# Mutating a minibinder against an SgcJ/EcaC family oxidoreductase

The target is an SgcJ/EcaC family oxidoreductase from an unclassified *Scytonema*.

Target sequence: MNQENIRVLLEKARDAWVTQNADALVQLFTKDGELIVPGKRWQGQEKIREEIIQFAQQYSNVKIDIKRIIILGNQAVVEWYYEDTEKASGHRNKADDVIVVDFKEGRISRWREYIDTETPANK

Starting binder: SEESDAVIAEMRRLYEKAKATDDPKERKKYLKALLDLLNEYAKGLSIINDAFEYFYNNDDDDDEANEIVFILLRVAIREVRRALQ

Backbone model:
Amino acid sequence: MNQENIRVLLEKARDAWVTQNADALVQLFTKDGELIVPGKRWQGQEKIREEIIQFAQQYSNVKIDIKRIIILGNQAVVEWYYEDTEKASGHRNKADDVIVVDFKEGRISRWREYIDTETPANK
Amino acid sequence: SEESDAVIAEMRRLYEKAKATDDPKERKKYLKALLDLLNEYAKGLSIINDAFEYFYNNDDDDDEANEIVFILLRVAIREVRRALQ
Repeated sequence: MNQENIRVLLEKARDAWVTQNADALVQLFTKDGELIVPGKRWQGQEKIREEIIQFAQQYSNVKIDIKRIIILGNQAVVEWYYEDTEKASGHRNKADDVIVVDFKEGRISRWREYIDTETPANK
Repeated sequence: SEESDAVIAEMRRLYEKAKATDDPKERKKYLKALLDLLNEYAKGLSIINDAFEYFYNNDDDDDEANEIVFILLRVAIREVRRALQ
């Protein structure tokens, strides 16, 4: 894929995450694509769809600010600022994410997030 | 533990040395030392494997590859610290 197509696809992914649009997000993945966050992994479009729907039941008001996209070959590394609201408590969660994205056949084959929600001084 | 704190401090020192140098050969030396140290204490972490791949598969003066390596290593040090606590 060329760099322009990768950027467009990543912007579509951000928009789908922000709107919690499971169908829009899943279409960006390959049939057997992977979504990976700390401690959890979903493989395949159906599992990813189920996770997005389940997440939207508990969290709202997603905000994403892309800080940087670095593209090299068929991979990208994304740094972004992420916020959401827990529906039950109204608590606002904030994180700095680093995401390593692999592409295959014009789609996302692997989306791996490294999430930082805490200051290192207390760990 | 005092030993774990010393290891994390050395990892951070190597990171900062690599980031501060303008010489690509010296930068590569510090980055290799940091990668080796990370791999010693937490081999098999996916972030360390990703950083290895970018480090070895790209030219020393490829600014984008270098920046990716720095991003991944910063996260890797944090992950190793969490694992050692």

Every structure and binding outcome here is a computer prediction, not a measurement.

## Trial 1: D50→F

Binder D50, on helix 3, only grazes the target's V100, R110 and Y114. With phenylalanine in its place, predicted affinity decreases, and the starting design remains the incumbent.

The variant has no reliable binding arrangement to inspect. A bulky, uncharged ring may be a poor partner for the positive R110.

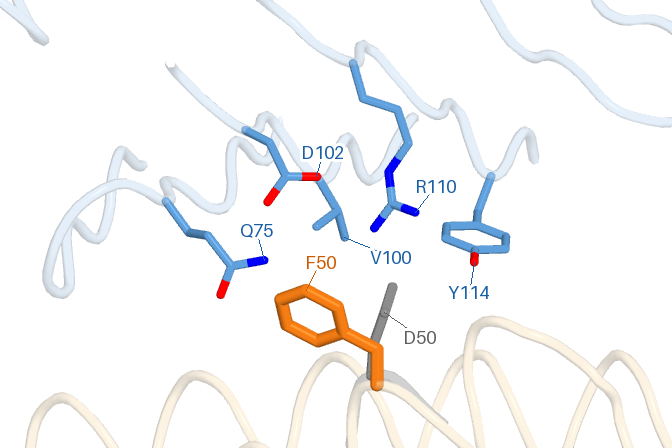
D50→F overlaid on the earlier design's pose near target V100, R110 and Y114, with the old side chain gray, the new one orange and target residues blue. Throughout, dashed lines are the polar contacts of just the one model drawn; only those that persist from model to model count as bonds in the text.

## Trial 2: A65→F

On binder helix 4, A65 makes faint contact with target L72. Phenylalanine here is predicted to be harmful, so alanine stays.

The complex is too uncertain to assign new contacts. Although leucine is a natural hydrophobic partner, there may be too little room beside it for a ring.

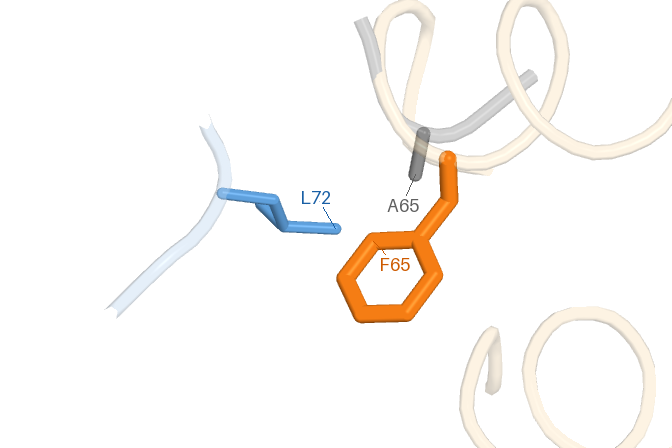
A65→F beside target L72.

## Trial 3: E67→M

Binder E67, on helix 4, forms a salt bridge with target R68 and rests against I70. Predicted affinity falls sharply with methionine, and the mutation is dropped.

No dependable pose emerges. Methionine removes both the charge and the polar tip, and this trial alone cannot say which matters.

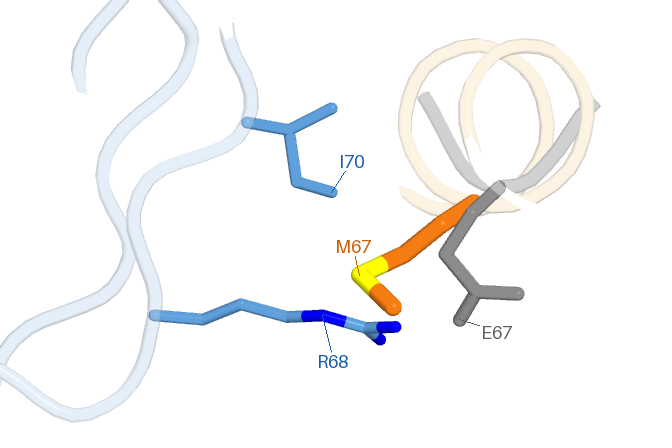
E67→M overlaid on the earlier design's pose, with target R68 and I70.

## Trial 4: R12→S

R12, on binder helix 1, has no consistent contact with the target. Shortening it to serine leaves predicted affinity about the same, and the incumbent stands.

Serine makes no lasting contact either, so the interface seems to ask little of this position in the starting design.

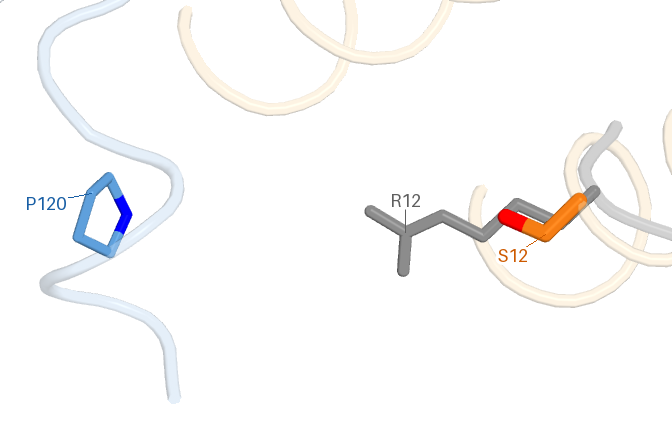
R12→S with target P120.

## Trial 5: Y54→I

Binder Y54, on helix 3, lies against target L72 and hydrogen-bonds to Q75. With isoleucine, predicted affinity increases, and this variant becomes the incumbent.

I54 only brushes L72 and Q75, so the contacts do not explain the gain. One possibility is that a smaller side chain lets the rest of the binder settle more comfortably.

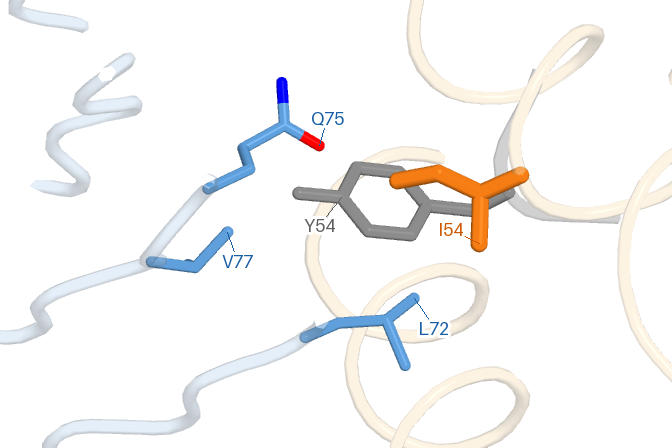
Y54→I near target L72, Q75 and V77.

## Trial 6: R78→E

Binder R78, on helix 4, leans on D116 in a target loop and forms a salt bridge with it. Reversing the charge is predicted to be roughly neutral, and the incumbent is retained.

E78 has no persistent target contact. Binder R82 also loses its bridge to D116, while I71 and V75 lose some packing. Meanwhile, binder S46 and D50 gain hydrogen bonds to target Y114, which may offset those losses.

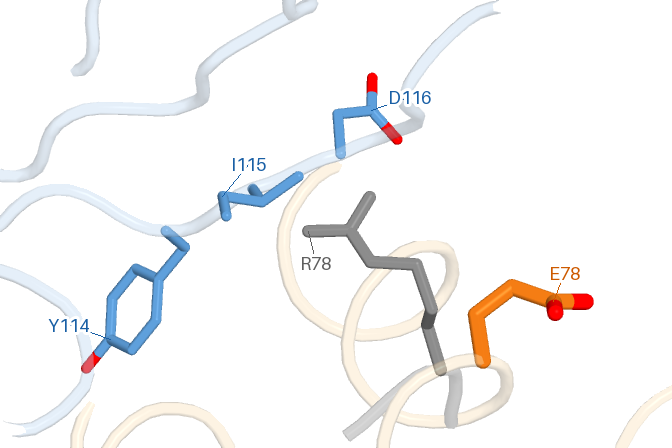
R78→E near target Y114, I115 and D116.

## Trial 7: R82→L

Near the end of helix 4, binder R82 forms salt bridges with target D116 and E118. Predicted affinity is lower with leucine, so arginine stays.

L82 no longer engages the target. This acidic loop probably suits a long, positive side chain better than a shorter hydrocarbon one.

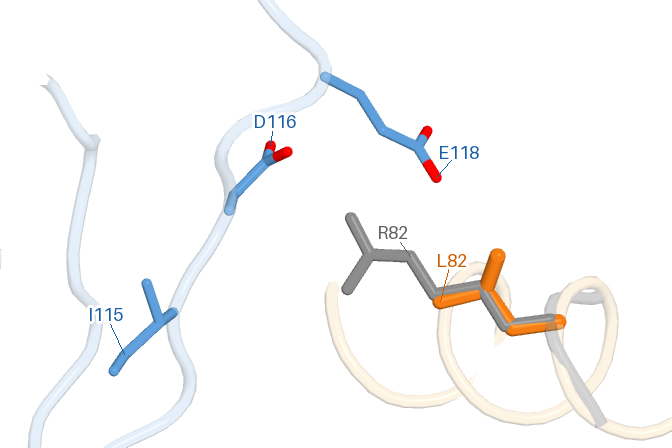
R82→L near target I115, D116 and E118.

## Trial 8: D50→V

In the incumbent, binder D50 has only a glancing contact with target V100. Valine is predicted to be very harmful and is rejected.

The binder cannot be placed with confidence. Since a small hydrophobic residue fares badly as well as a large one, the loss of the acidic group looks a likelier cause than bulk alone.

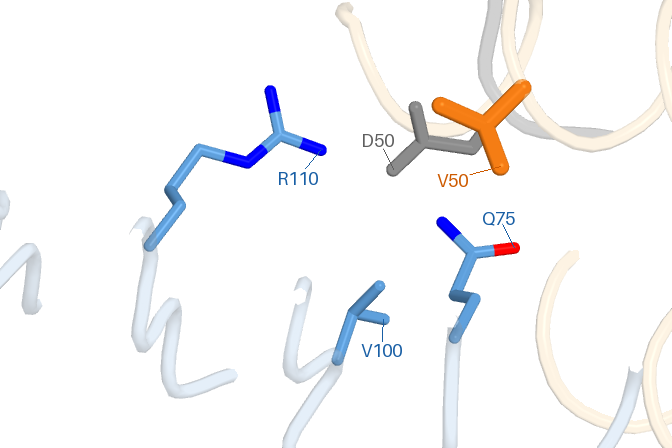
D50→V overlaid on the earlier design's pose, with target Q75, V100 and R110.

## Trial 9: I68→R

Binder I68, on helix 4, nestles against the target strand residues I70, L72 and V77. Arginine brings a large decrease in predicted affinity, and isoleucine is kept.

The variant's pose is unreliable. The likely difficulty is that a charged group must give up water to enter a hydrophobic patch that offers it no partner.

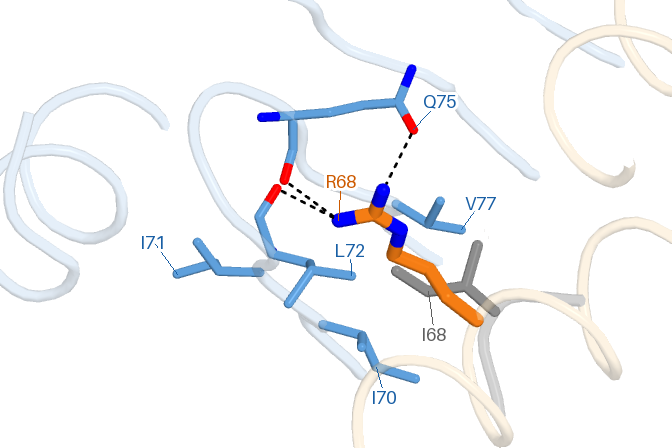
I68→R among target I70, L72 and V77.

## Trial 10: E67→W

Binder E67 sits against target R68 and I70, with its salt bridge to R68 intact. Predicted affinity is far lower with tryptophan, leaving the incumbent in place.

As with methionine, no trustworthy arrangement is found. These differently shaped, largely nonpolar side chains both fare badly, suggesting that the site needs polarity despite the neighboring I70.

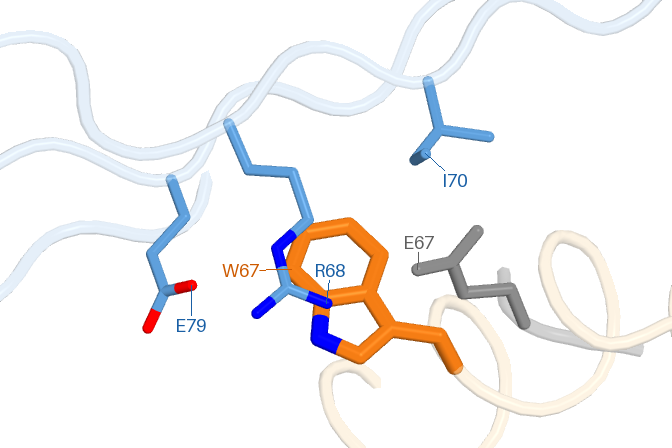
E67→W near target R68, I70 and E79.

## Trial 11: D50→E

This mutation lengthens binder D50, which just skims target V100, by one methylene while preserving its charge. Predicted affinity increases greatly, and the variant takes over as the incumbent, carrying I54 and E50.

E50 lies against V100, forms salt bridges with target R110 and R112, and hydrogen-bonds to Y114. The extra length appears to bring the carboxylate within comfortable reach of these partners. Neither phenylalanine nor valine could supply such polar interactions.

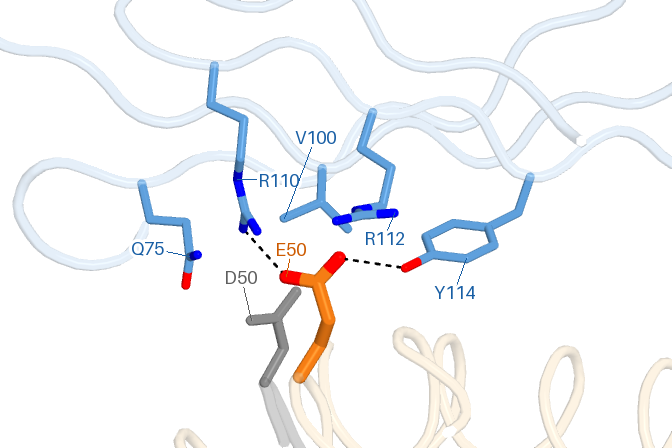
D50→E with target V100, R110, R112 and Y114.

## Trial 12: A65→L

Binder A65 now sits snugly against target L72. Enlarging it to leucine lowers predicted affinity steeply, so the mutation is discarded.

The modelled complex is too doubtful to read. Together with the phenylalanine result, this suggests that helix 4 passes close to L72 and leaves room for only a small side chain.

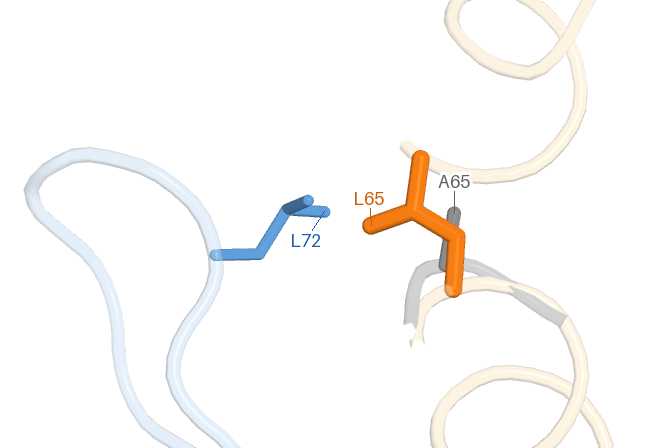
A65→L overlaid on the earlier design's pose beside target L72.

## Trial 13: R78→K

Binder R78 contacts target D116 through packing and a salt bridge. Lysine is predicted to be helpful, and it joins I54 and E50 in the new incumbent.

K78 keeps the bridge and adds a hydrogen bond to the D116 backbone. Binder R74 and V75 also gain contact with D116. Elsewhere, E50 gains packing against target Y114 but loses its bridge to R112, and binder I47 loses a backbone hydrogen bond to Y114.

Because glutamate at 78 was tolerated, charge alone is an unlikely explanation. Lysine's compact tip may let the helix fit the loop better.

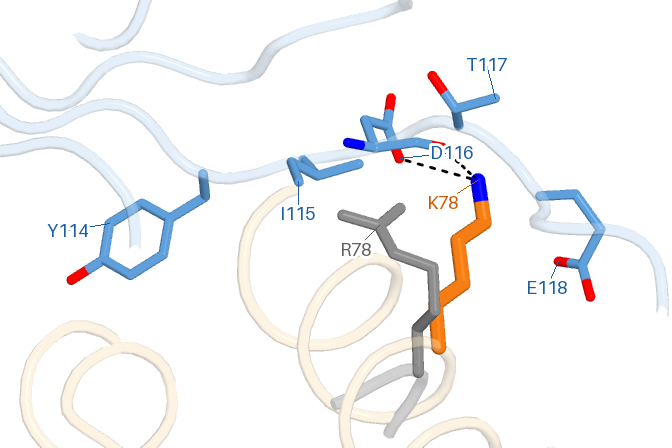
R78→K beside the target segment from Y114 to E118.

## Trial 14: E50→D

Binder E50 rests on target V100 and Y114, forms a salt bridge with R110 and hydrogen-bonds to Y114. Restoring aspartate decreases predicted affinity, so glutamate stays.

D50 retains the bridge and the hydrogen bond but loses the packing. Binder S46 rearranges its contacts, and binder R81 lets go of target E118 and T119. Glutamate's advantage therefore seems to include the fit of its longer chain as well as its polar interactions.

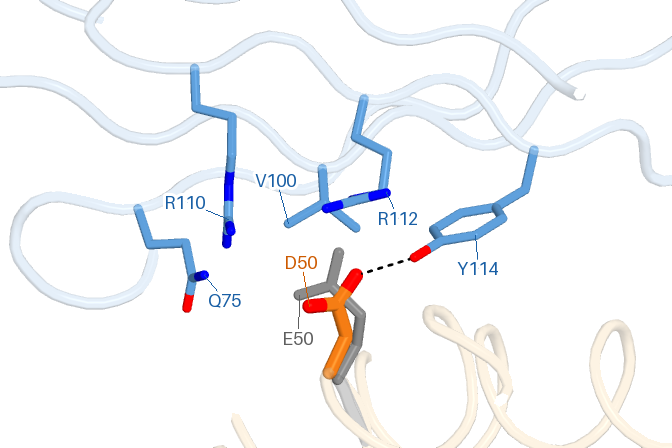
E50→D with target V100, R110, R112 and Y114.

## Trial 15: D63→E

D63, on binder helix 4, makes no sustained contact with the target. Glutamate is predicted to be harmless but no real improvement, and it is not adopted.

E63 also stays clear of the target. Extra length presumably achieves little without a partner to reach.

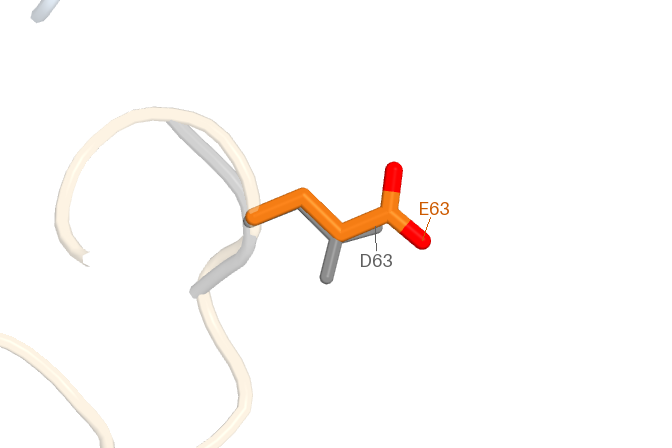
D63→E, with no target residue close enough to be drawn.

## Trial 16: R74→K

Binder R74, on helix 4, forms salt bridges with target E79 and D116, while lying near the like-charged R68. With lysine, predicted affinity is lower, and the incumbent holds.

K74 has no stable target contact. Binder K78 and R81 also lose their hydrogen bonds to the target loop's backbone, although R82 gains a bridge to D116. Arginine's longer reach and broad guanidinium group probably span the acids in a way lysine cannot.

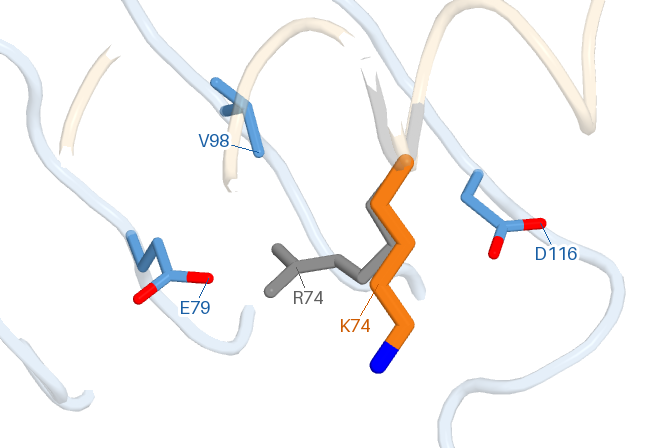
R74→K near target E79, V98 and D116.

## Trial 17: E67→Q

Binder E67 touches target I70 and R68 and pairs with the latter's charge. Glutamine, its neutral counterpart, leaves predicted affinity essentially unchanged, and the incumbent keeps glutamate.

Q67 maintains contact with I70 but loses R68, so the salt bridge appears dispensable. Methionine and tryptophan more plausibly suffered from lacking a polar tip of similar shape than from lacking charge.

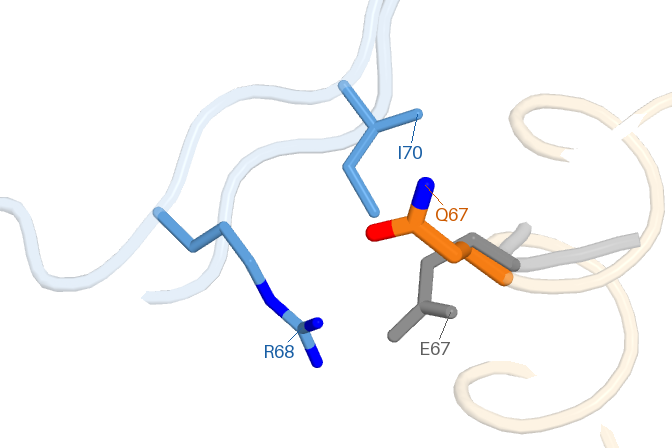
E67→Q with target R68 and I70.

## Trial 18: R74→Q

Glutamine removes the charge from binder R74, which bridges target E79 and D116 close to target R68. Predicted affinity decreases, and arginine is retained.

Q74 makes no regular target contact, and binder K78 and R81 again lose their hydrogen bonds to the loop backbone. Binder E50 regains its bridge to target R112, apparently without making up the difference. Any repulsion from R68 seems a price worth paying for arginine's salt bridges.

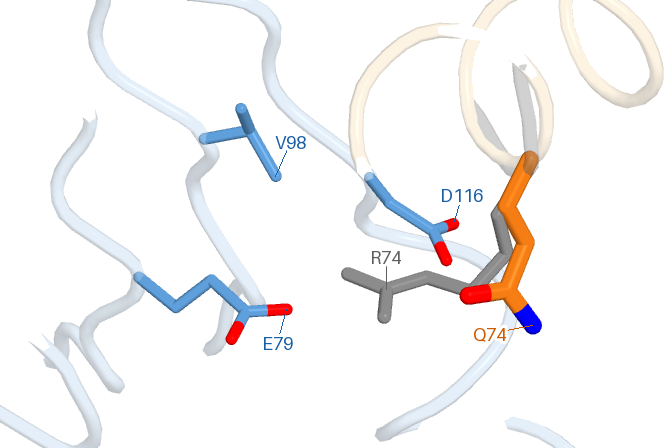
R74→Q near target E79, V98 and D116.

## Trial 19: E64→Q

Binder E64, on helix 4, lies against target I70. Predicted affinity hardly moves with glutamine, so the incumbent is unchanged.

Q64 preserves that contact, and binder I71 picks up contact with target R68. The side chain's shape probably matters more here than its charge.

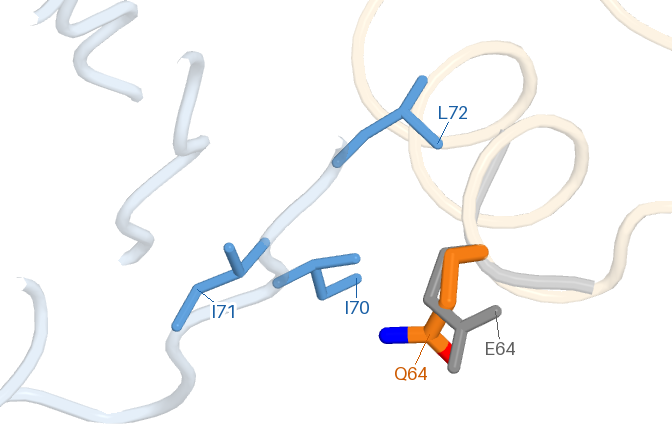
E64→Q near target I70, I71 and L72.

## The final design

The best design carries Y54→I, D50→E and R78→K. Its predicted affinity is far higher than that of the starting binder, and its interface is modelled with confidence.

Final binder: SEESDAVIAEMRRLYEKAKATDDPKERKKYLKALLDLLNEYAKGLSIINEAFEIFYNNDDDDDEANEIVFILLRVAIKEVRRALQ

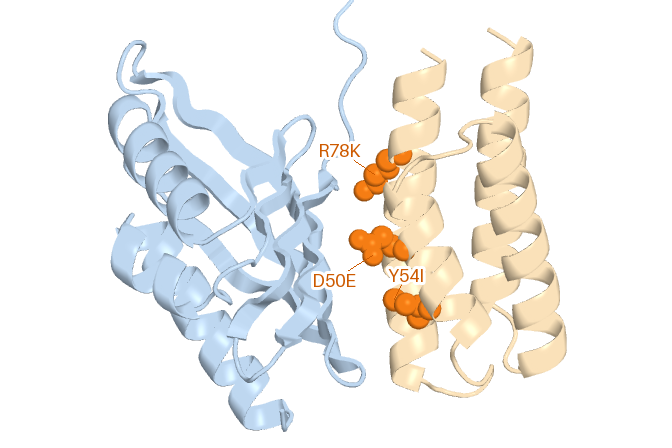
The final complex, with the target pale blue, the binder pale orange and the side chains that differ from the start as orange spheres.

## What this target wants from a binder

The predictions favor a close hydrophobic fit between binder helix 4 and the target's strands. Binder I68 covers target I70, L72 and V77, with binder I71 and V75 extending the contact toward V98, though those two were never mutated. Avoid arginine at binder position 68, and keep 65 small, since leucine and phenylalanine are both predicted to be harmful there.

On helix 3, the predictions favor glutamate at 50, which reaches target R110 and Y114 while resting on V100. Aspartate does less well, and hydrophobic replacements should be avoided. The untested binder S46 and I47 also engage Y114. At 54, isoleucine is preferred to tyrosine despite making less contact.

Around target E79 and the acidic loop containing D116 and E118, the favored binder residues are arginine at 74, lysine at 78 and arginine at 82, supported by R81. Arginine and lysine are not interchangeable here, so each position needs its own test.

Binder positions 64 and 67 accept glutamate or glutamine, but methionine and tryptophan at 67 are strongly disfavored. Position 63 tolerates either acid. Position 12 tolerated serine in the starting design, but R12 forms a salt bridge with target E118 in the final one, so that tolerance may not carry over.